The target was the iron-sulfur cluster insertion protein ErpA.

Target sequence: MNVVFTESAANQAKVILAGEGDDKLNVRCFIQGGGCSGFQYGFTLDSIKEDDWIFETNGAKLLIDPMSGVYFKDATIDYVNDPLKGSMFIINNPNAKSTCGCGSSAAF

Starting nanobody, numbered sequentially along the chain: DVQLQESGGGLVQAGGSLRLSCAASGSLSMFMFMGWWRQAPGKEREFVARILSSGRTELADSVKGRFTISIDSAENTLALQMNRLKPEDTAVYYCFALGMPSYWGQGTQVTVSS

Predicted starting complex, target first:
Amino acid sequence: MNVVFTESAANQAKVILAGEGDDKLNVRCFIQGGGCSGFQYGFTLDSIKEDDWIFETNGAKLLIDPMSGVYFKDATIDYVNDPLKGSMFIINNPNAKSTCGCGSSAAF
Amino acid sequence: DVQLQESGGGLVQAGGSLRLSCAASGSLSMFMFMGWWRQAPGKEREFVARILSSGRTELADSVKGRFTISIDSAENTLALQMNRLKPEDTAVYYCFALGMPSYWGQGTQVTVSS
Repeated sequence: MNVVFTESAANQAKVILAGEGDDKLNVRCFIQGGGCSGFQYGFTLDSIKEDDWIFETNGAKLLIDPMSGVYFKDATIDYVNDPLKGSMFIINNPNAKSTCGCGSSAAF
Repeated sequence: DVQLQESGGGLVQAGGSLRLSCAASGSLSMFMFMGWWRQAPGKEREFVARILSSGRTELADSVKGRFTISIDSAENTLALQMNRLKPEDTAVYYCFALGMPSYWGQGTQVTVSS
């Protein structure tokens, strides 16, 4: 287990999920090709799938598929207040060799 | 970087219709939800509508029955169909995408004359 799903991120995830009314939905992070640095982070709602990595904080679950999981080891998924852009989810990923200035894509 | 660009704003008479579009430079599937917020002069930005990756839509009470939100996956765009417009719908309308991080568009002006 090498992914940090912060309490701040988990609490905000619960706010979003509370509106869904479907208790099978959780937050999913994934990675796919594209973006300015070669890979783009995805952040979506999804049900648990076979072989998912599951990280639970304060009752909220973060799902990561096995293929993406290689890229997320030791990463932190956080919810922060940015003075310029407001509150947002971010990722701090020590596996990335570089990130786009916005943080939405990475090279590995 | 994802960029969001709104279009379709303008001047319309009360009772008329407009269709706003928001084009994204990246795949819409990367976002937990997308939506529309609006800001009238001297007021706080307020929620209008959103569509979540689950497919569920939410609309503010003030626009239910008049506005419809949708995604065109082929065009990679978010749309807001606005019918039976009222002067109180006058505002700058912003596209928003919740992801990691989140993105705002630059806004498009909608003006509804009496």

All structures and binding effects here were computed, and only experiments could confirm them.

The first mutant changed serine 54 to threonine in the binder's CDR2. The predicted effect was a much tighter hold on the target. Serine had hydrogen-bonded to target Glu20; threonine kept that bond and also packed against target Leu25 and Leu45. Its extra methyl group probably found useful nonpolar surface without sacrificing the hydroxyl. This mutant became the parent sequence.

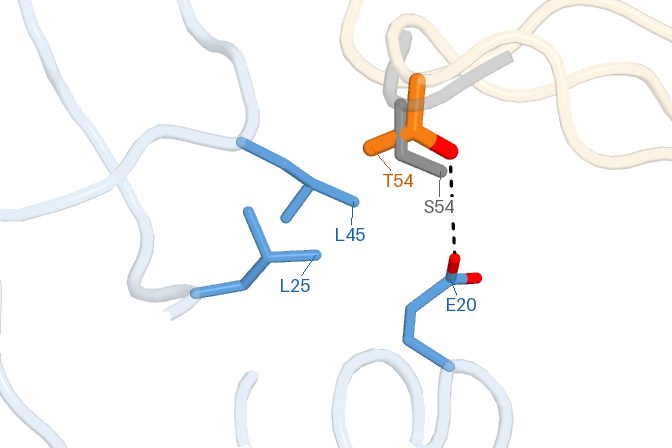
Serine 54 to threonine is shown with the old side chain in gray, the new one in orange, and target Glu20, Leu25 and Leu45 in blue. Dashes in these pictures mark polar contacts in a single prediction; the discussion ignores those that don't recur across predictions.

In the arginine 50 to proline mutant, the predicted hold was far weaker. This CDR2 arginine had only grazed target Ile16, and the mutant could not be placed reliably on the target. Proline restricts the backbone and lacks an amide hydrogen, so it may have distorted the binder locally.

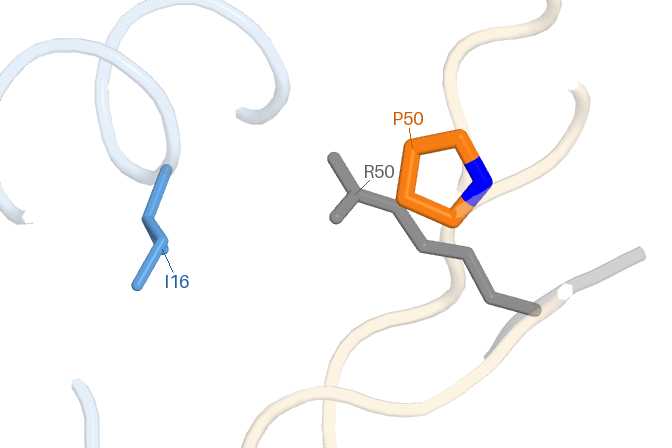
Arginine 50 to proline is shown with target Ile16.

Changing serine 29 to glutamate, methionine 30 to leucine, phenylalanine 31 to leucine and proline 101 to alanine probably left the binder binding much less tightly. In CDR1, Met30 had rested against target Gln40 and Gly42 and formed a backbone hydrogen bond with target Phe43, while its neighbours made little contact. In CDR3, Pro101 had lain against the target loop from Cys102 to Ser104. No dependable complex emerged, and no single mutation could be blamed.

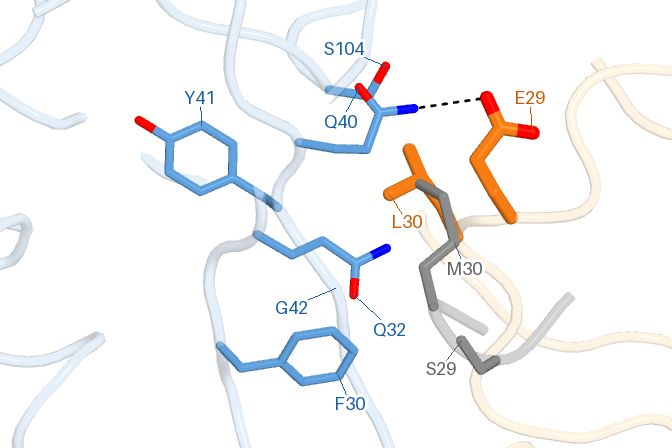
Methionine 30 to leucine and serine 29 to glutamate are shown with target Phe30, Gln32, Gln40, Tyr41, Gly42 and Ser104.

Glutamate 58 to leucine, methionine 100 to leucine and serine 102 to arginine together were a large predicted loss for binding. Binder Glu58 and Ser102 had been peripheral, but Met100 had nestled among target Cys29, Phe43, Ile77, Phe89, Ile90 and Ile91. Branched leucine may have fitted this hydrophobic patch less well than flexible methionine, although the binding mode was uncertain and that mutation was not isolated.

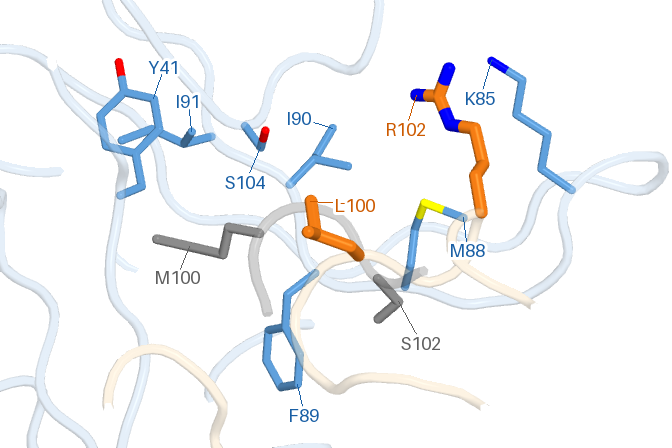
Methionine 100 to leucine and serine 102 to arginine are overlaid on the parent's pose, with target Tyr41, Lys85, Met88, Phe89, Ile90, Ile91 and Ser104.

Another mutant combined methionine 30 to valine, phenylalanine 33 to tryptophan, serine 53 to tyrosine and glycine 99 to asparagine. Its computed hold was much looser, with no reliable placement. Binder Ser53 had hydrogen-bonded to target Thr44 and the backbone of target Leu45, an arrangement that bulky tyrosine could hardly be expected to copy. Binder Met30 had also been a contact, and the lightly engaged positions 33 and 99 both grew, so the cause remained open.

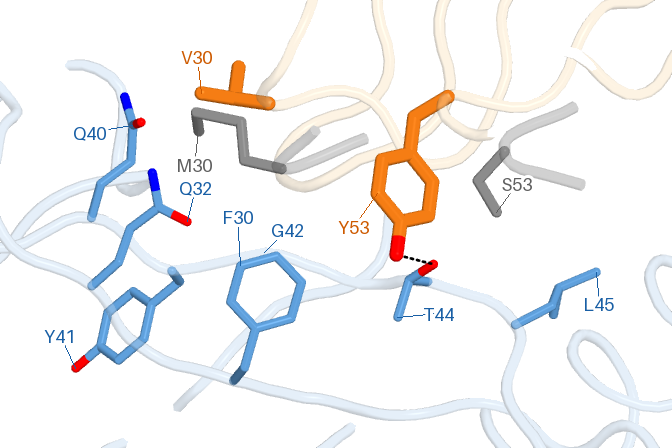
Methionine 30 to valine and serine 53 to tyrosine are shown with target Phe30, Gln32, Gln40, Tyr41, Gly42, Thr44 and Leu45.

With proline 101 to alanine alone, the modelled hold was far weaker. Alanine touched target Met88 instead of the loop from Cys102 to Ser104. CDR2 rearranged too: binder Arg50 gained a salt bridge to target Glu20, but Thr54 lost its bond to that glutamate and its packing on target Leu45. In this parent sequence, the proline ring may have helped seat the whole binder.

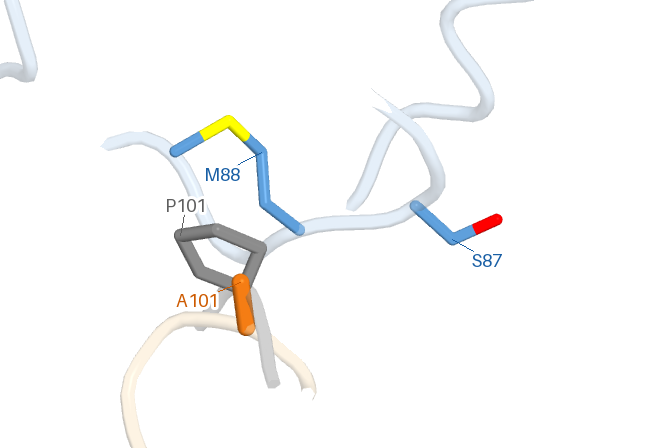
Proline 101 to alanine is shown with target Ser87 and Met88, the old binder superimposed on the new pose.

Glutamate 58 to arginine probably left the binder attached much less tightly. The glutamate, in CDR2, had merely brushed target Gly19, yet reversing its charge left no convincing complex. The contacts did not explain this.

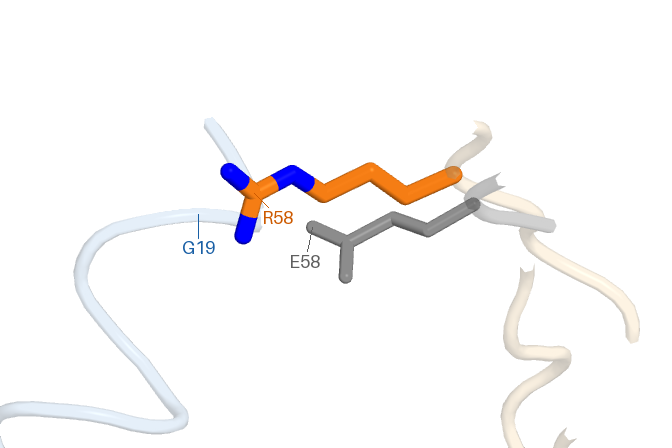
Glutamate 58 to arginine is shown with target Gly19.

Glutamate 58 to lysine, proline 101 to valine and serine 102 to aspartate amounted to a large computed loss for binding. No trustworthy arrangement was found. The mutant repeated the charge reversal at binder position 58, removed the proline that had met the target loop, and put a charge near target Met88 and Phe89. Any of these could have contributed.

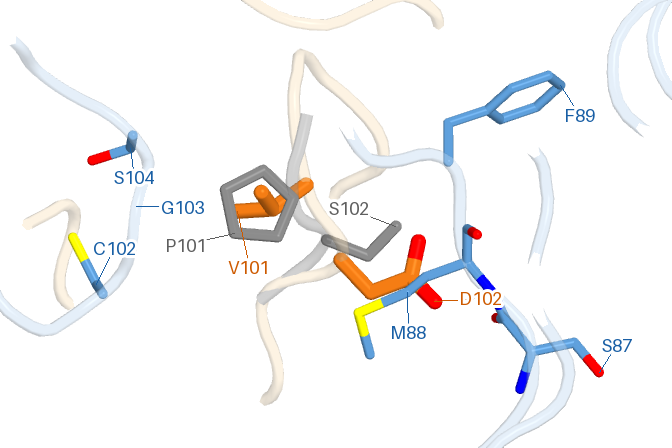
Proline 101 to valine and serine 102 to aspartate are overlaid on the parent's pose, with target Ser87, Met88, Phe89, Cys102, Gly103 and Ser104.

The next change was serine 102 to glutamate, and the predicted hold was much looser. Glutamate packed against target Met88, which serine had hardly reached, but binder Leu98 lost contact with target Phe43 and binder Met100 with target Cys29. Accommodating a charged side chain beside this nonpolar surface may have disturbed the more valuable packing of CDR3.

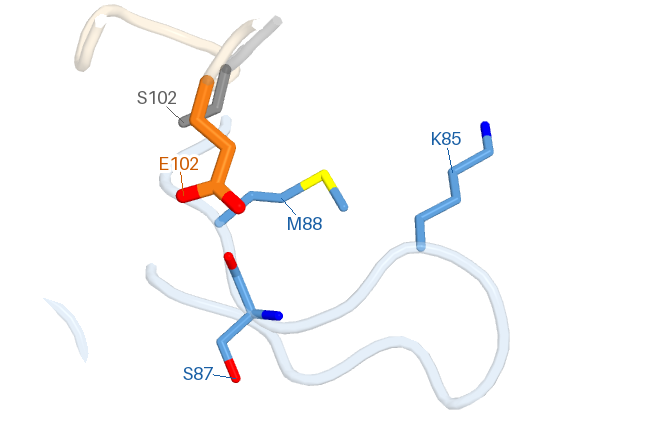
Serine 102 to glutamate is shown with target Lys85, Ser87 and Met88.

In the mutant carrying phenylalanine 31 to glycine, leucine 52 to glutamine, leucine 98 to glutamine and methionine 100 to isoleucine, the expected hold was far weaker. Binder Leu52 had leaned on target Glu20, while Leu98 and Met100 had both covered target Phe43 and Phe89. Making one of that pair polar and the other branched plausibly spoiled the hydrophobic fit, but without a credible complex the effects could not be separated.

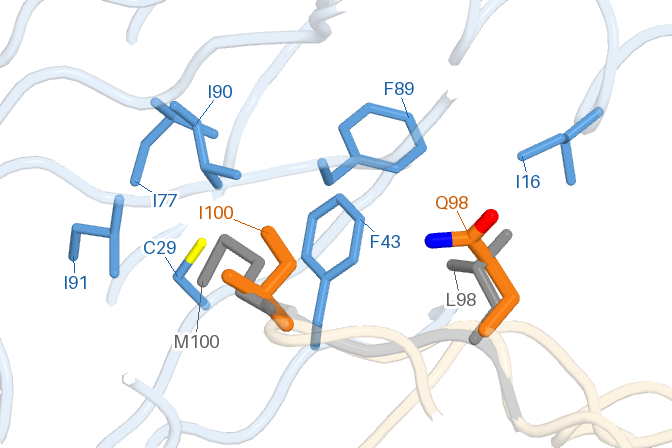
Methionine 100 to isoleucine and leucine 98 to glutamine are overlaid on the parent's pose, with target Ile16, Cys29, Phe43, Ile77, Phe89, Ile90 and Ile91.

Arginine 56 to tyrosine probably made the binder bind much less tightly. This CDR2 arginine had formed a salt bridge with target Glu20 and a hydrogen bond to the backbone of target Gly19. Neutral tyrosine could not supply the charge pairing, a likely reason why no well-defined complex appeared.

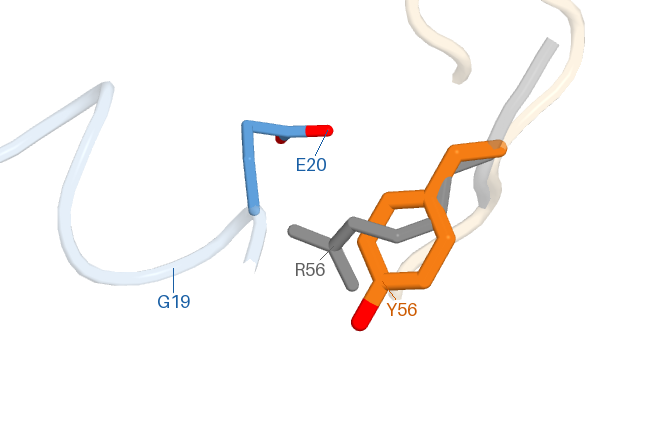
Arginine 56 to tyrosine is overlaid on the parent's pose, with target Gly19 and Glu20.

Phenylalanine 31 to serine, glycine 99 to arginine and serine 102 to aspartate were jointly a large predicted loss for binding. The original residues had all made only glancing contact, and the mutant's position was unresolved. Charges on either side of binder Met100, near target Phe43 and Phe89, may have been poorly tolerated.

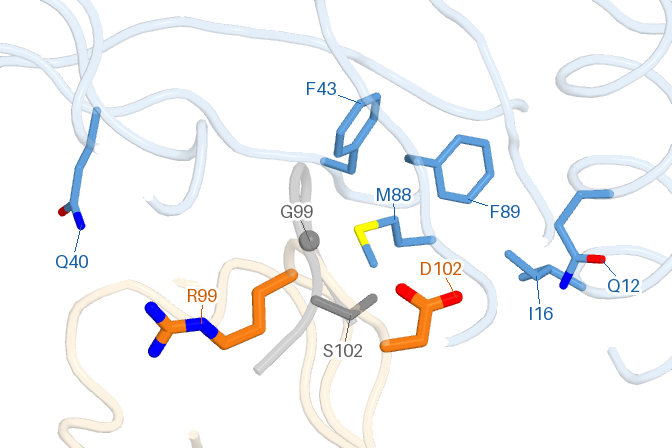
Glycine 99 to arginine and serine 102 to aspartate are shown with target Gln12, Ile16, Gln40, Phe43, Met88 and Phe89.

A further mutant changed threonine 54 to isoleucine, arginine 56 to asparagine, leucine 98 to tyrosine and tyrosine 103 to histidine. Its modelled hold was much looser, and no reliable binding mode was found. The CDR2 mutations removed a hydroxyl and a positive charge that had engaged target Glu20. The CDR3 mutations altered the packing partner of target Phe43 and Phe89 and the hydrogen-bond partner of target Ser104. Their individual costs were unknown.

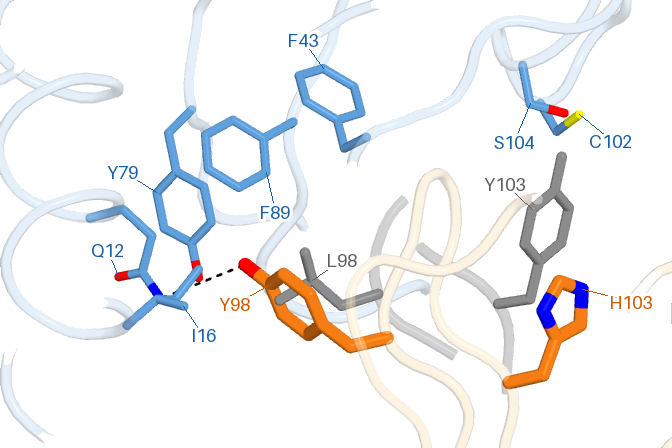
Leucine 98 to tyrosine and tyrosine 103 to histidine are shown with target Gln12, Ile16, Phe43, Tyr79, Phe89, Cys102 and Ser104.

In the mutant with serine 29 to lysine, arginine 50 to lysine and leucine 52 to asparagine, the predicted hold was stronger. Leucine had simply packed on target Glu20, whereas asparagine also hydrogen-bonded to it and reached target Leu45. Neither lysine made substantial contact. Binder Thr54 gave up its bond to Glu20 and its packing on Leu45, and binder Ser53 exchanged its hydrogen bond to target Thr44 for packing. An amide plausibly suited the acidic neighbour better than leucine, though it was not tested alone. All three mutations entered the parent sequence.

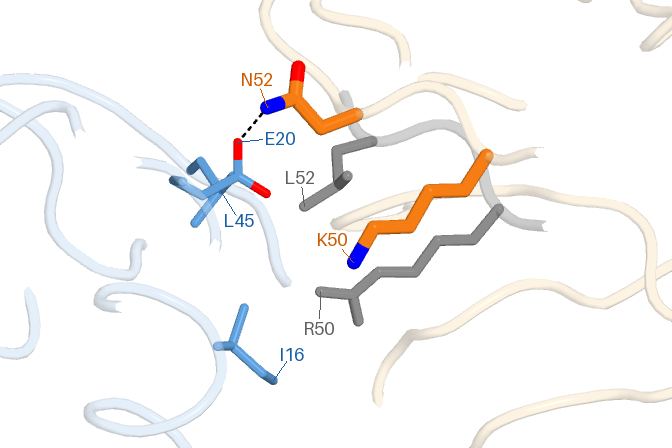
Leucine 52 to asparagine and arginine 50 to lysine are shown with target Ile16, Glu20 and Leu45.

Lysine 29 to asparagine, phenylalanine 31 to tryptophan, leucine 98 to methionine and tyrosine 103 to aspartate probably left the binder holding on much less tightly. The CDR1 positions stayed marginal. Binder Leu98 had packed on target Ile16, Phe43 and Phe89, but methionine only skimmed Phe89. Aspartate lost the tyrosine's hydrogen bond and packing with target Ser104, and binder Asp1 left target Cys102. The thinning of CDR3 contacts seemed the likeliest explanation.

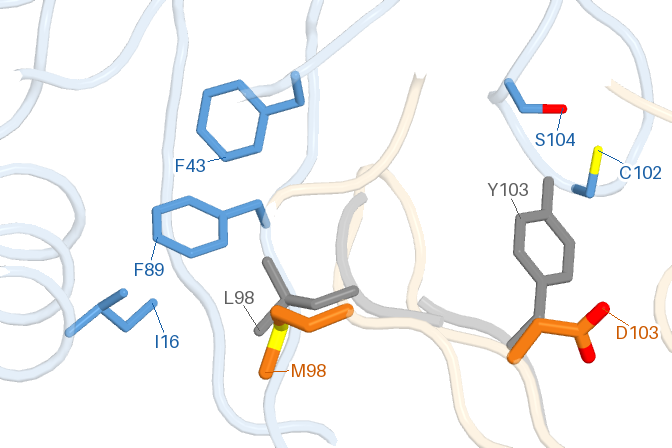
Leucine 98 to methionine and tyrosine 103 to aspartate are shown with target Ile16, Phe43, Phe89, Cys102 and Ser104.

Glycine 26 to aspartate, methionine 30 to isoleucine, proline 101 to alanine and serine 102 to asparagine together were a predicted gain for binding. Binder Ile30 covered less surface than methionine but kept target Gln40, Gly42 and the backbone bond to Phe43. Binder Ala101 retained target Met88 but not Ser104, while Asp26 and Asn102 stayed peripheral. Elsewhere, binder Lys50 gained a salt bridge to target Glu20 and a bond to the Gly19 backbone, and binder Ser53 recovered its bond to target Thr44. These gains may have outweighed lost packing, including binder Leu98 on target Phe43. Alanine 101 had been costly alone in an earlier parent, so its effect apparently depended on context. All four mutations were kept.

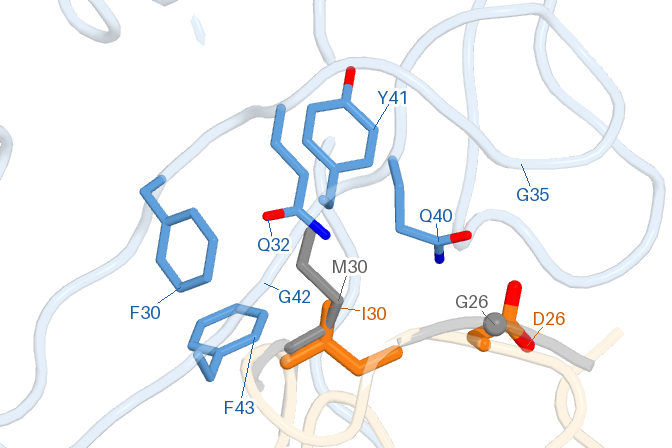
Methionine 30 to isoleucine and glycine 26 to aspartate are shown with target Phe30, Gln32, Gly35, Gln40, Tyr41, Gly42 and Phe43.

This mutant was the best overall, with a confidently modelled interface and much stronger predicted binding than the starting nanobody.

Final sequence: DVQLQESGGGLVQAGGSLRLSCAASDSLKIFMFMGWWRQAPGKEREFVAKINSTGRTELADSVKGRFTISIDSAENTLALQMNRLKPEDTAVYYCFALGMANYWGQGTQVTVSS

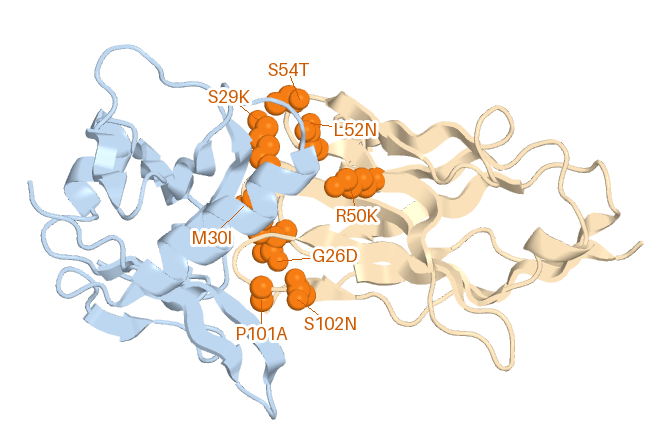
The whole final complex is shown with the target in pale blue, the binder in pale orange and side chains that differ from the start as orange spheres.

The predictions favored a hydrophobic centre anchored by backbone hydrogen bonds. Binder Ile30 and Met32 paired with the backbone of target Phe43, and Met32, never mutated, also packed on target Ile16, Val27 and Leu45. Binder Met100 covered target Phe43 and the strand from Phe89 to Ile91, bonding to the Phe89 backbone, while binder Leu98 met target Ile16. Every mutant replacing Leu98 or Met100 fared poorly, though always with other mutations present.

Around the target's helical Gly19 and Glu20, the predictions favored positive charge and hydrogen-bond donors, supplied by binder Lys50, Asn52 and Arg56. Small hydroxyl residues suited the adjoining surface, with binder Ser53 bonding to target Thr44 and Leu45, and binder Thr54 packing on target Leu25.

On the binder, the predictions argued against proline at 50, tyrosine at 56, positive charge at 58 and charged residues at 102, glutamate most clearly. Alanine at 101 was acceptable only alongside other changes, and even positions with scarcely any target contact were not necessarily free to vary.